The target was the DUF4279 domain-containing protein of Gimesia chilikensis: MAYFVSRADEAPLDPDRVESILSAGQSIVQWELVSTVPDLQGTCEFRSRMDQIAEVRVFTALISFEGDEDAILEFALWFQSQYDLPLVFGHPAAPAEIELTSIQTVEDLQSAMEDEWG

The starting nanobody, numbered sequentially rather than by an antibody scheme, was: QVQLVESGGGLVQAGGSLRLSCAASGFTSSIFRSHWYRQAPGKEREWVAAIRFSDGRTHYADSVKGRFTISRDNAKNTVYLQMNSLKPEDTAVYYCNVISAENGEHFSQYWGQGTQVTVSA

Predicted complex (target, then binder):
Amino acid sequence: MAYFVSRADEAPLDPDRVESILSAGQSIVQWELVSTVPDLQGTCEFRSRMDQIAEVRVFTALISFEGDEDAILEFALWFQSQYDLPLVFGHPAAPAEIELTSIQTVEDLQSAMEDEWG
Amino acid sequence: QVQLVESGGGLVQAGGSLRLSCAASGFTSSIFRSHWYRQAPGKEREWVAAIRFSDGRTHYADSVKGRFTISRDNAKNTVYLQMNSLKPEDTAVYYCNVISAENGEHFSQYWGQGTQVTVSA
């Protein structure tokens, strides 16, 4: 599933801000800058509270994921809590993006996904 | 193979207009979003505008809002940037960026080689 996080205003993420957040995050494992793949700025793993793994890939305009869905949702909410500007959670096939600023729990995000994506 | 071909750049006097095009070909998946960026000599690359291909929703940097319009033609897989009321500060190489969700598993981004826009006083 090609889930992503991006800014609600669709401007690019600030790369220095992203690096600062991901290099300091306690649930982040092995943040690495990547110079060998075009437009890929870095990668890490996110470890959820239930010890599930999301692989995180940072591009200029969005963050993409692979791995456990619950870990992905937990990362998205945590990252919004660290990033000062409104973010959205989405999927290319979904009819709408979900604004993260008003969502507090993974369960709330799952409910919003069901409501907006069906 | 994916190819992005930008065109429409050139020399124009301040107050004038230009229309940039970015023709995208070789995609096996749908274009998701497209962006224009620009880079002036000695400056960092700056985001200019974004468009979502499915519904045409647009967003702009404050520096160009009201003067530039991004649009797309789904049938031609082409993105446009209409630039009006051009200022010398708009002088830059303009780059097209396309994001697709390849094979339904990963996002991929592609860049054109850029087209020069020069705005004389």
């Amino acid at each position: 599933m090609a889930y992503f996080v991006s800014r609600a205003d669709e401007a690019p993420l600030d790369p220095d801000r992203v690096e600062s957040i991901l290099s300091a995050g306690q649930s982040i494992v092995q943040w690495e800058l990547v110079s060998t793949v075009p437009d890929l700025q870095g990668t890490c793993e996110f470890r959820s509270r239930m010890d599930q793994i999301a692989e995180v890939r940072v591009f200029t305009a969005l963050i993409s994921f692979e791995g456990d869905e619950d870990a992905i949702l937990e990362f998205a909410l945590w990252f919004q809590s660290q990033y000062d500007l409104p973010l959205v959670f989405g999927h290319p096939a979904a009819p709408a993006e979900i604004e993260l600023t008003s969502i507090q729990t993974v369960e709330d995000l799952q409910s919003a996904m069901e409501d907006e994506w069906g | 193979q994916v190819q992005l071909v930008e065109s429409g750049g050139g020399l124009v006097q301040a107050g004038g207009s230009l229309r940039l095009s970015c023709a995208a070909s070789g995609f096996t998946s749908s274009i998701f979003r497209s962006h224009w960026y620009r880079q002036a000599p000695g400056k960092e690359r700056e985001w200019v505008a974004a468009i979502r291909f499915s519904d045409g929703r647009t967003h702009y940097a404050d520096s160009v809002k009201g003067r530039f319009t991004i649009s797309r033609d789904n049938a031609k897989n082409t993105v446009y940037l209409q630039m009006n009321s051009l200022k010398p500060e708009d002088t830059a190489v303009y780059y097209c960026n396309v994001i697709s969700a390849e094979n339904g598993e990963h996002f991929s981004q592609y860049w054109g080689q850029g087209t020069q826009v020069t705005v004389s006083a």

All structures and binding changes were computed by a model, not measured.

Predicted affinity fell after the nanobody changes F32W, G104E and H106F. W32 still lay against target F4 but traded target P92 for L62. E104 gained a backbone hydrogen bond with target A2, while F106 could not keep histidine's hydrogen bond to target E66, and binder R33 lost its salt bridge to target E10. The losses apparently outweighed the gains, and the starting design remained the current lead.

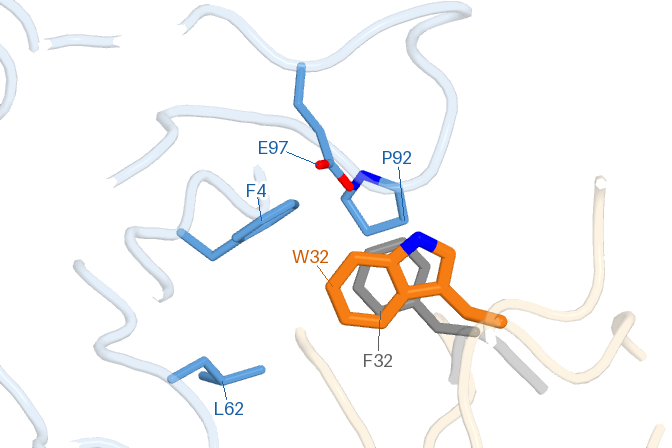
F32W near target F4, L62 and P92, with the old side chain gray, the new one orange and target residues blue. Here and below, any dashes link polar atoms that lie close in one sampled model; the text follows the consensus of the predictions, so the two can differ.

All told, the F32K, R52F mutant was predicted to bind far more weakly, and it could not be placed reliably on the target. F32 had rested on target F4 and P92, a nonpolar surface probably ill suited to lysine, and R52 had formed a salt bridge with target E97.

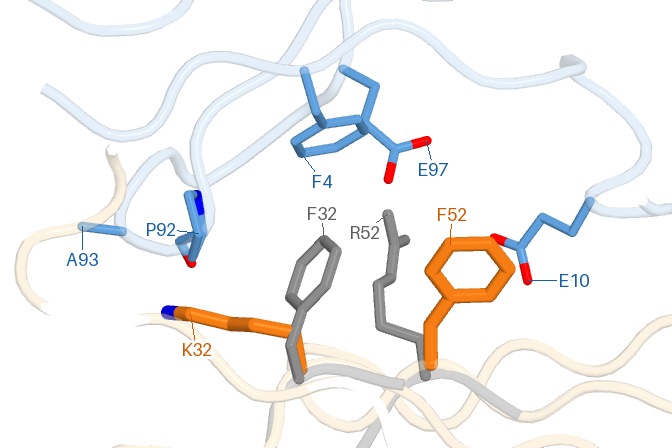
F32K and R52F laid onto the earlier design's pose, near target F4, P92 and E97.

The R33K, R52F mutant bound much worse in the model, with no dependable pose. R33 had touched target F4, hydrogen-bonded to target S6 and paired with target E10 and E97. Lysine may not sustain such a network, and phenylalanine at 52 again removed a salt bridge.

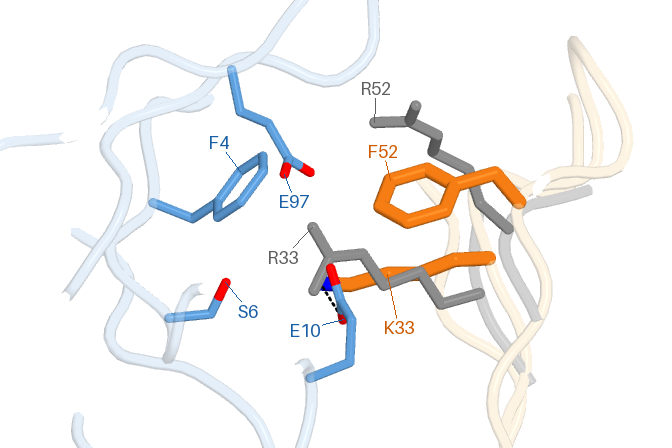
R33K and R52F near target F4, S6, E10 and E97.

For F107D, Q109L and Y110F, computed binding was far lower, and the pose was uncertain. Q109 and Y110 had made little or no contact, whereas F107 had nestled among target A2, F4, L62, S64 and P92. Putting a charge into this largely nonpolar site was the likeliest cause.

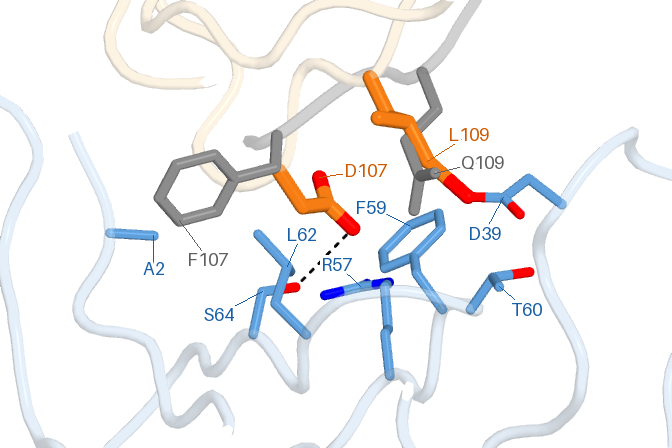
F107D and Q109L near target A2, D39, F59, L62 and S64.

In terms of predicted binding, R52K with F107Y was a step backward from the current lead. K52 kept the salt bridge to target E97, and Y107 kept the ring's packing while adding a hydrogen bond to the backbone of target A2. These contacts did not explain the decline.

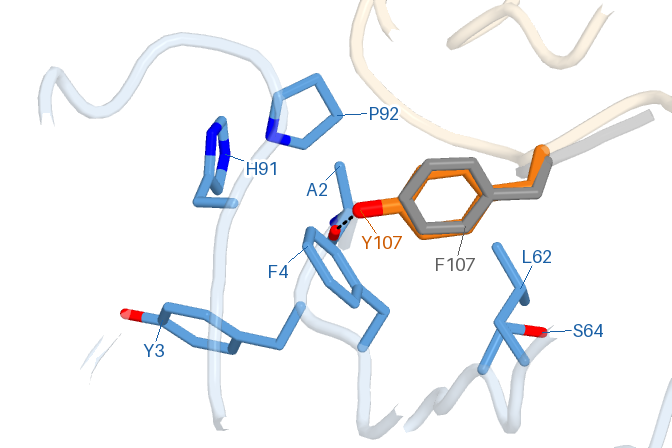
F107Y among target A2, F4, L62, S64 and P92.

F32A, H35N and G104A appeared to leave modelled affinity far lower, and no trustworthy complex emerged. H35 and G104 had only grazed the target, so removal of the F32 ring from target F4 and P92 was a plausible cause, though it was not tested alone.

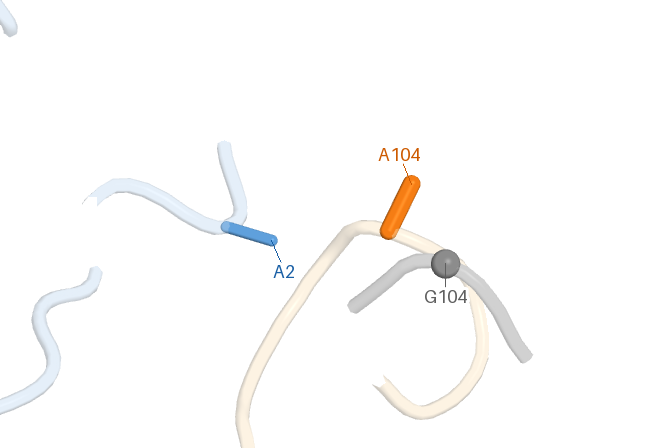
G104A beside target A2.

Expected affinity was reduced after A50S, R57K and F107L. L107 still met target F4, L62 and P92 but no longer packed against target A2 or S64, although it made a backbone hydrogen bond to the latter. S50 drew away from target E10, and K57 lost a faint contact with target E97. Thinner packing may have been responsible.

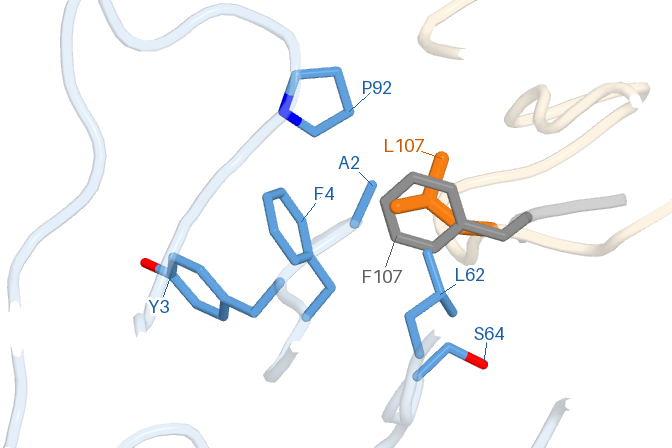
F107L among target A2, F4, L62, S64 and P92.

Overall, the R57I, H59R, Q109S mutant was predicted to bind about as strongly as the current lead. I57 made no lasting contact, and R59 stayed against target E10 but left target D9. S109 packed against target D39 and F59, which glutamine had only brushed, and hydrogen-bonded to the former. Gains and losses may have cancelled, and the changes were not kept.

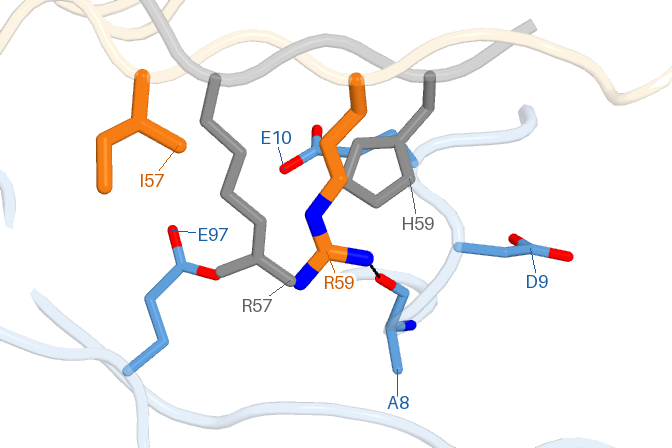
H59R and R57I near target D9, E10 and E97.

The A101Y, F107D mutant was computed to bind much worse, and its placement was unresolved. Aspartate again replaced the ring that had covered target F4 and L62, while tyrosine may have been too bulky where A101 had met target P92.

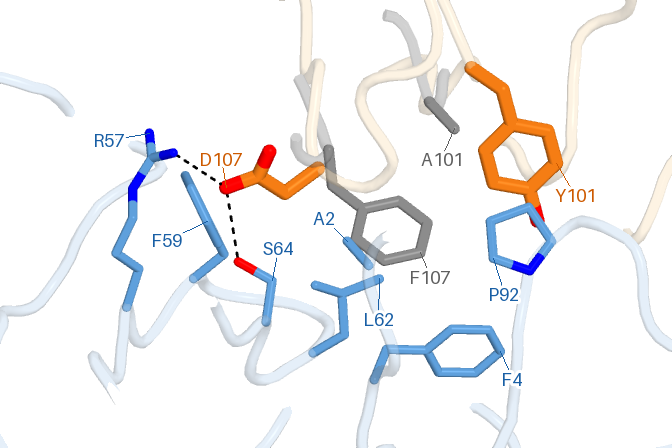
F107D and A101Y near target F4, L62 and P92.

For I99V and E105I, predicted binding was lower. The shorter V99 scarcely reached target L62, against which isoleucine had packed, and binder F107 lost its packing with target S64. Position 105 was peripheral before and after, so looser packing near target L62 seemed the better explanation.

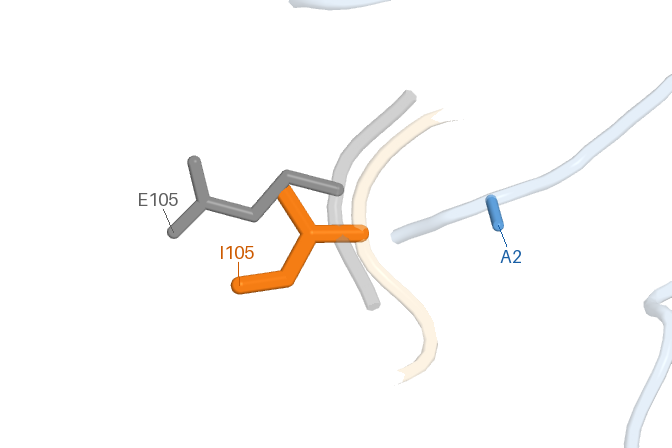
E105I beside target A2.

In modelled binding, R52T with G104L was an improvement over the starting design, and it became the current lead. T52 exchanged the salt bridge with target E97 for a hydrogen bond to target E10, showing that this bridge was dispensable here. Where glycine had hardly made contact, L104 leaned on target A93 and formed a backbone hydrogen bond with target A2. Either change could have supplied the gain.

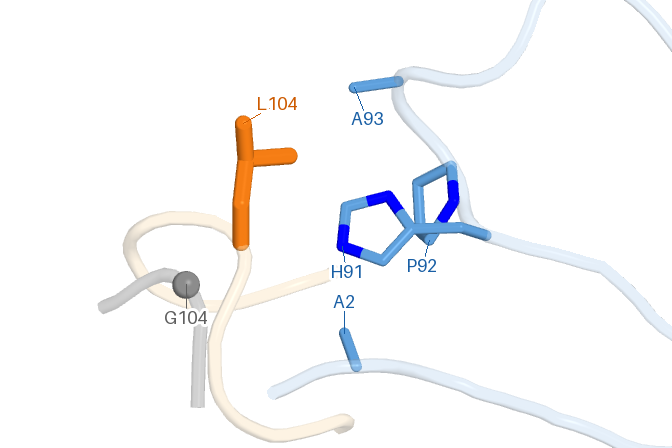
G104L near target A2, H91, P92 and A93.

F32N and A50L seemed to leave predicted affinity far below that of the current lead, with no reliable pose. Polar asparagine was probably a poor substitute for the ring on target F4 and P92, and leucine may have crowded target E10, which A50 had only skimmed.

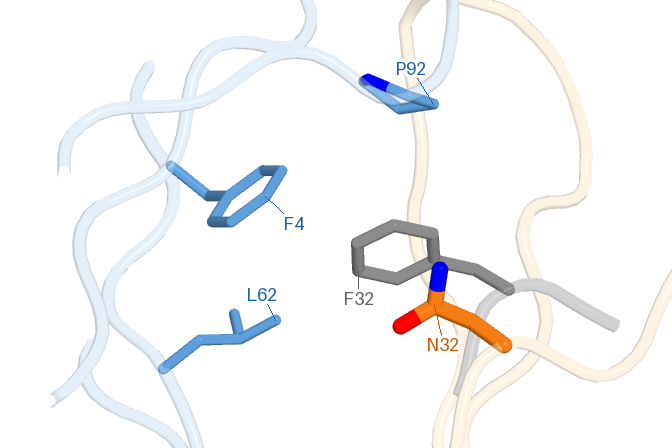
F32N near target F4, L62 and P92.

Computed affinity dropped sharply after F32L, T52S and L104I, and the model could not settle on a complex. Although conservative, the changes altered residues that had engaged target F4 and P92, target E10, and target A2 and A93, respectively. Side-chain shape may therefore have mattered, but no single change could be blamed.

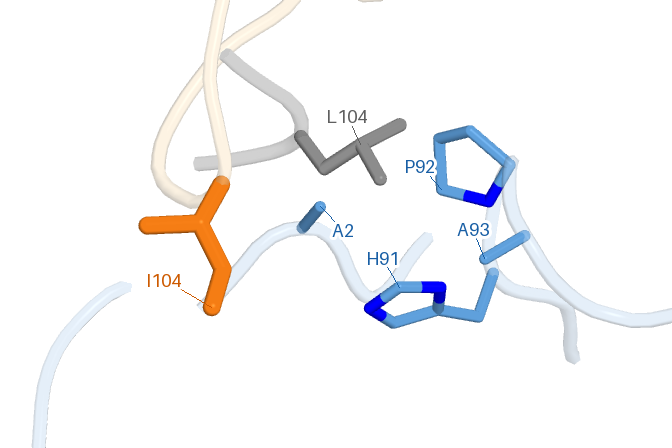
L104I near target A2, H91, P92 and A93.

Taken together, A101V and N103D gave a mutant predicted to bind far more strongly, and it became the current lead. V101 sat on target P92 as alanine had, and position 103 still made no steady contact. The new contacts arose elsewhere: binder F32 reached target L62, binder F107 reached target F59, and binder Q109 hydrogen-bonded to the backbone of target T60. The pair may have seated the CDR3 loop more snugly.

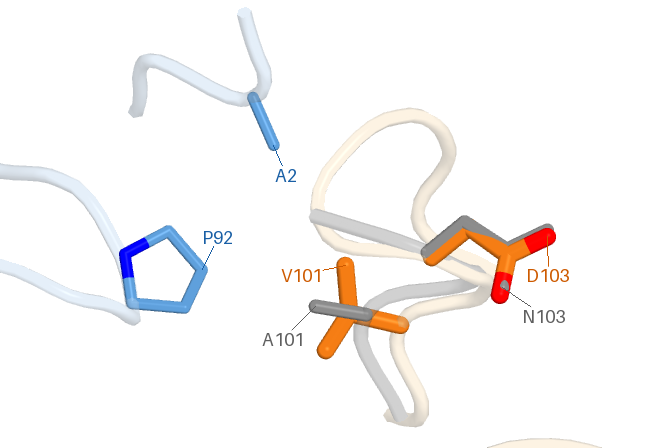
A101V and N103D near target A2 and P92.

The V101P, L104I, S108G mutant was expected to bind much worse and was not kept. P101 still touched target P92, but I104 lost leucine's packing against target H91 and A93, despite backbone hydrogen bonds to target M1 and A2. G108 gave up a light contact with target F59. The recently gained packing of binder F32 and F107 disappeared, and binder E105 approached the like-charged target E66, suggesting an unfavorable shift of the loop.

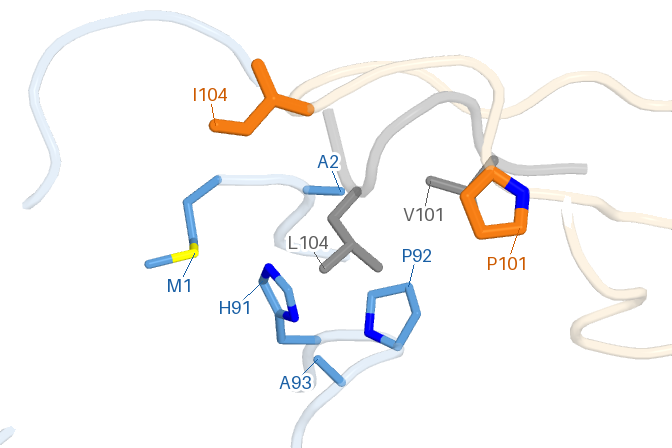
L104I and V101P near target M1, A2, H91, P92 and A93.

For I99E, H106T and Q109E, predicted binding was higher, and all three were retained. E99 still packed against target L62, presumably through its methylene groups. E109 kept glutamine's contact with target F59 and its hydrogen bonds to target T60, and added packing on that threonine, but lost a bond to the backbone of target D39. T106 gave up the hydrogen bond to target E66. This mixed exchange did not clearly account for the gain.

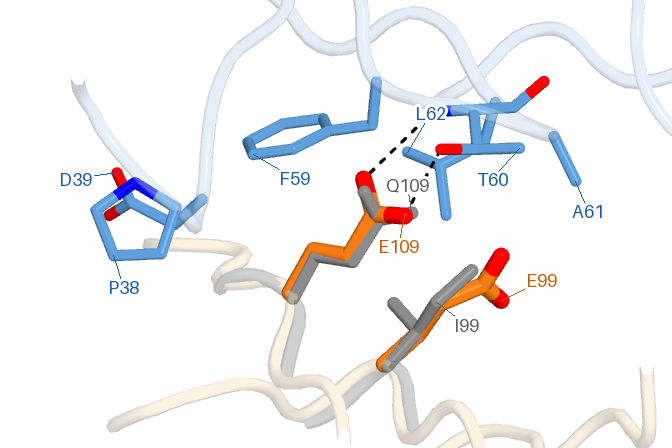
Q109E and I99E near target D39, F59, T60 and L62.

The best design carried R52T, I99E, A101V, N103D, G104L, H106T and Q109E, had a confidently modelled interface, and was predicted to bind far better than the start: QVQLVESGGGLVQAGGSLRLSCAASGFTSSIFRSHWYRQAPGKEREWVAAITFSDGRTHYADSVKGRFTISRDNAKNTVYLQMNSLKPEDTAVYYCNVESVEDLETFSEYWGQGTQVTVSA

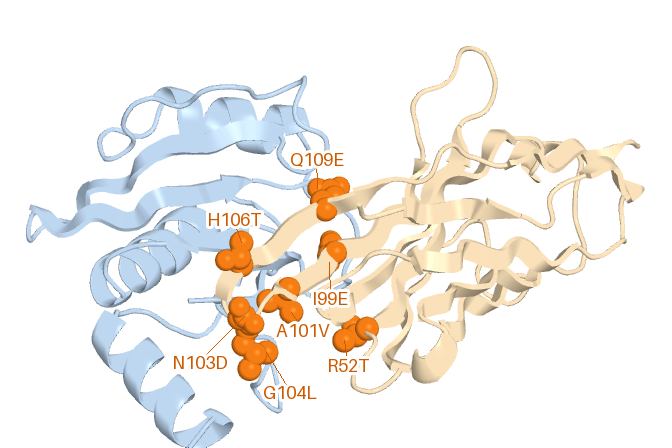
The whole final complex, with the target pale blue, the binder pale orange and side chains that differ from the start as orange spheres.

The predictions favored a binder that covered the nonpolar patch around target F4, L62 and P92 with phenylalanines at 32 and 107. Every mutant that replaced either fared worse, even with another aromatic residue, although each also carried other changes. Beside these rings, the favored design placed medium-sized nonpolar side chains, V101 on target P92 and L104 on target A93, each introduced with a partner change. Binder Y37, W47 and W111, which were never varied, extended the packing to target P12 and T60.

Polar side chains were favored around this patch. Binder R33 hydrogen-bonded to target S6 and the backbone of target A61, binder T52 bonded to target E10, and binder R57 paired with target E10 and E97. Position 109 suited a residue able to hydrogen-bond with target T60, and position 99 appeared to need enough length to reach target L62, even if charged. The predictions argued against small or charged residues at 32 and 107 and, less certainly because the changes came in groups, against phenylalanine at 52, proline or tyrosine at 101, and isoleucine at 104.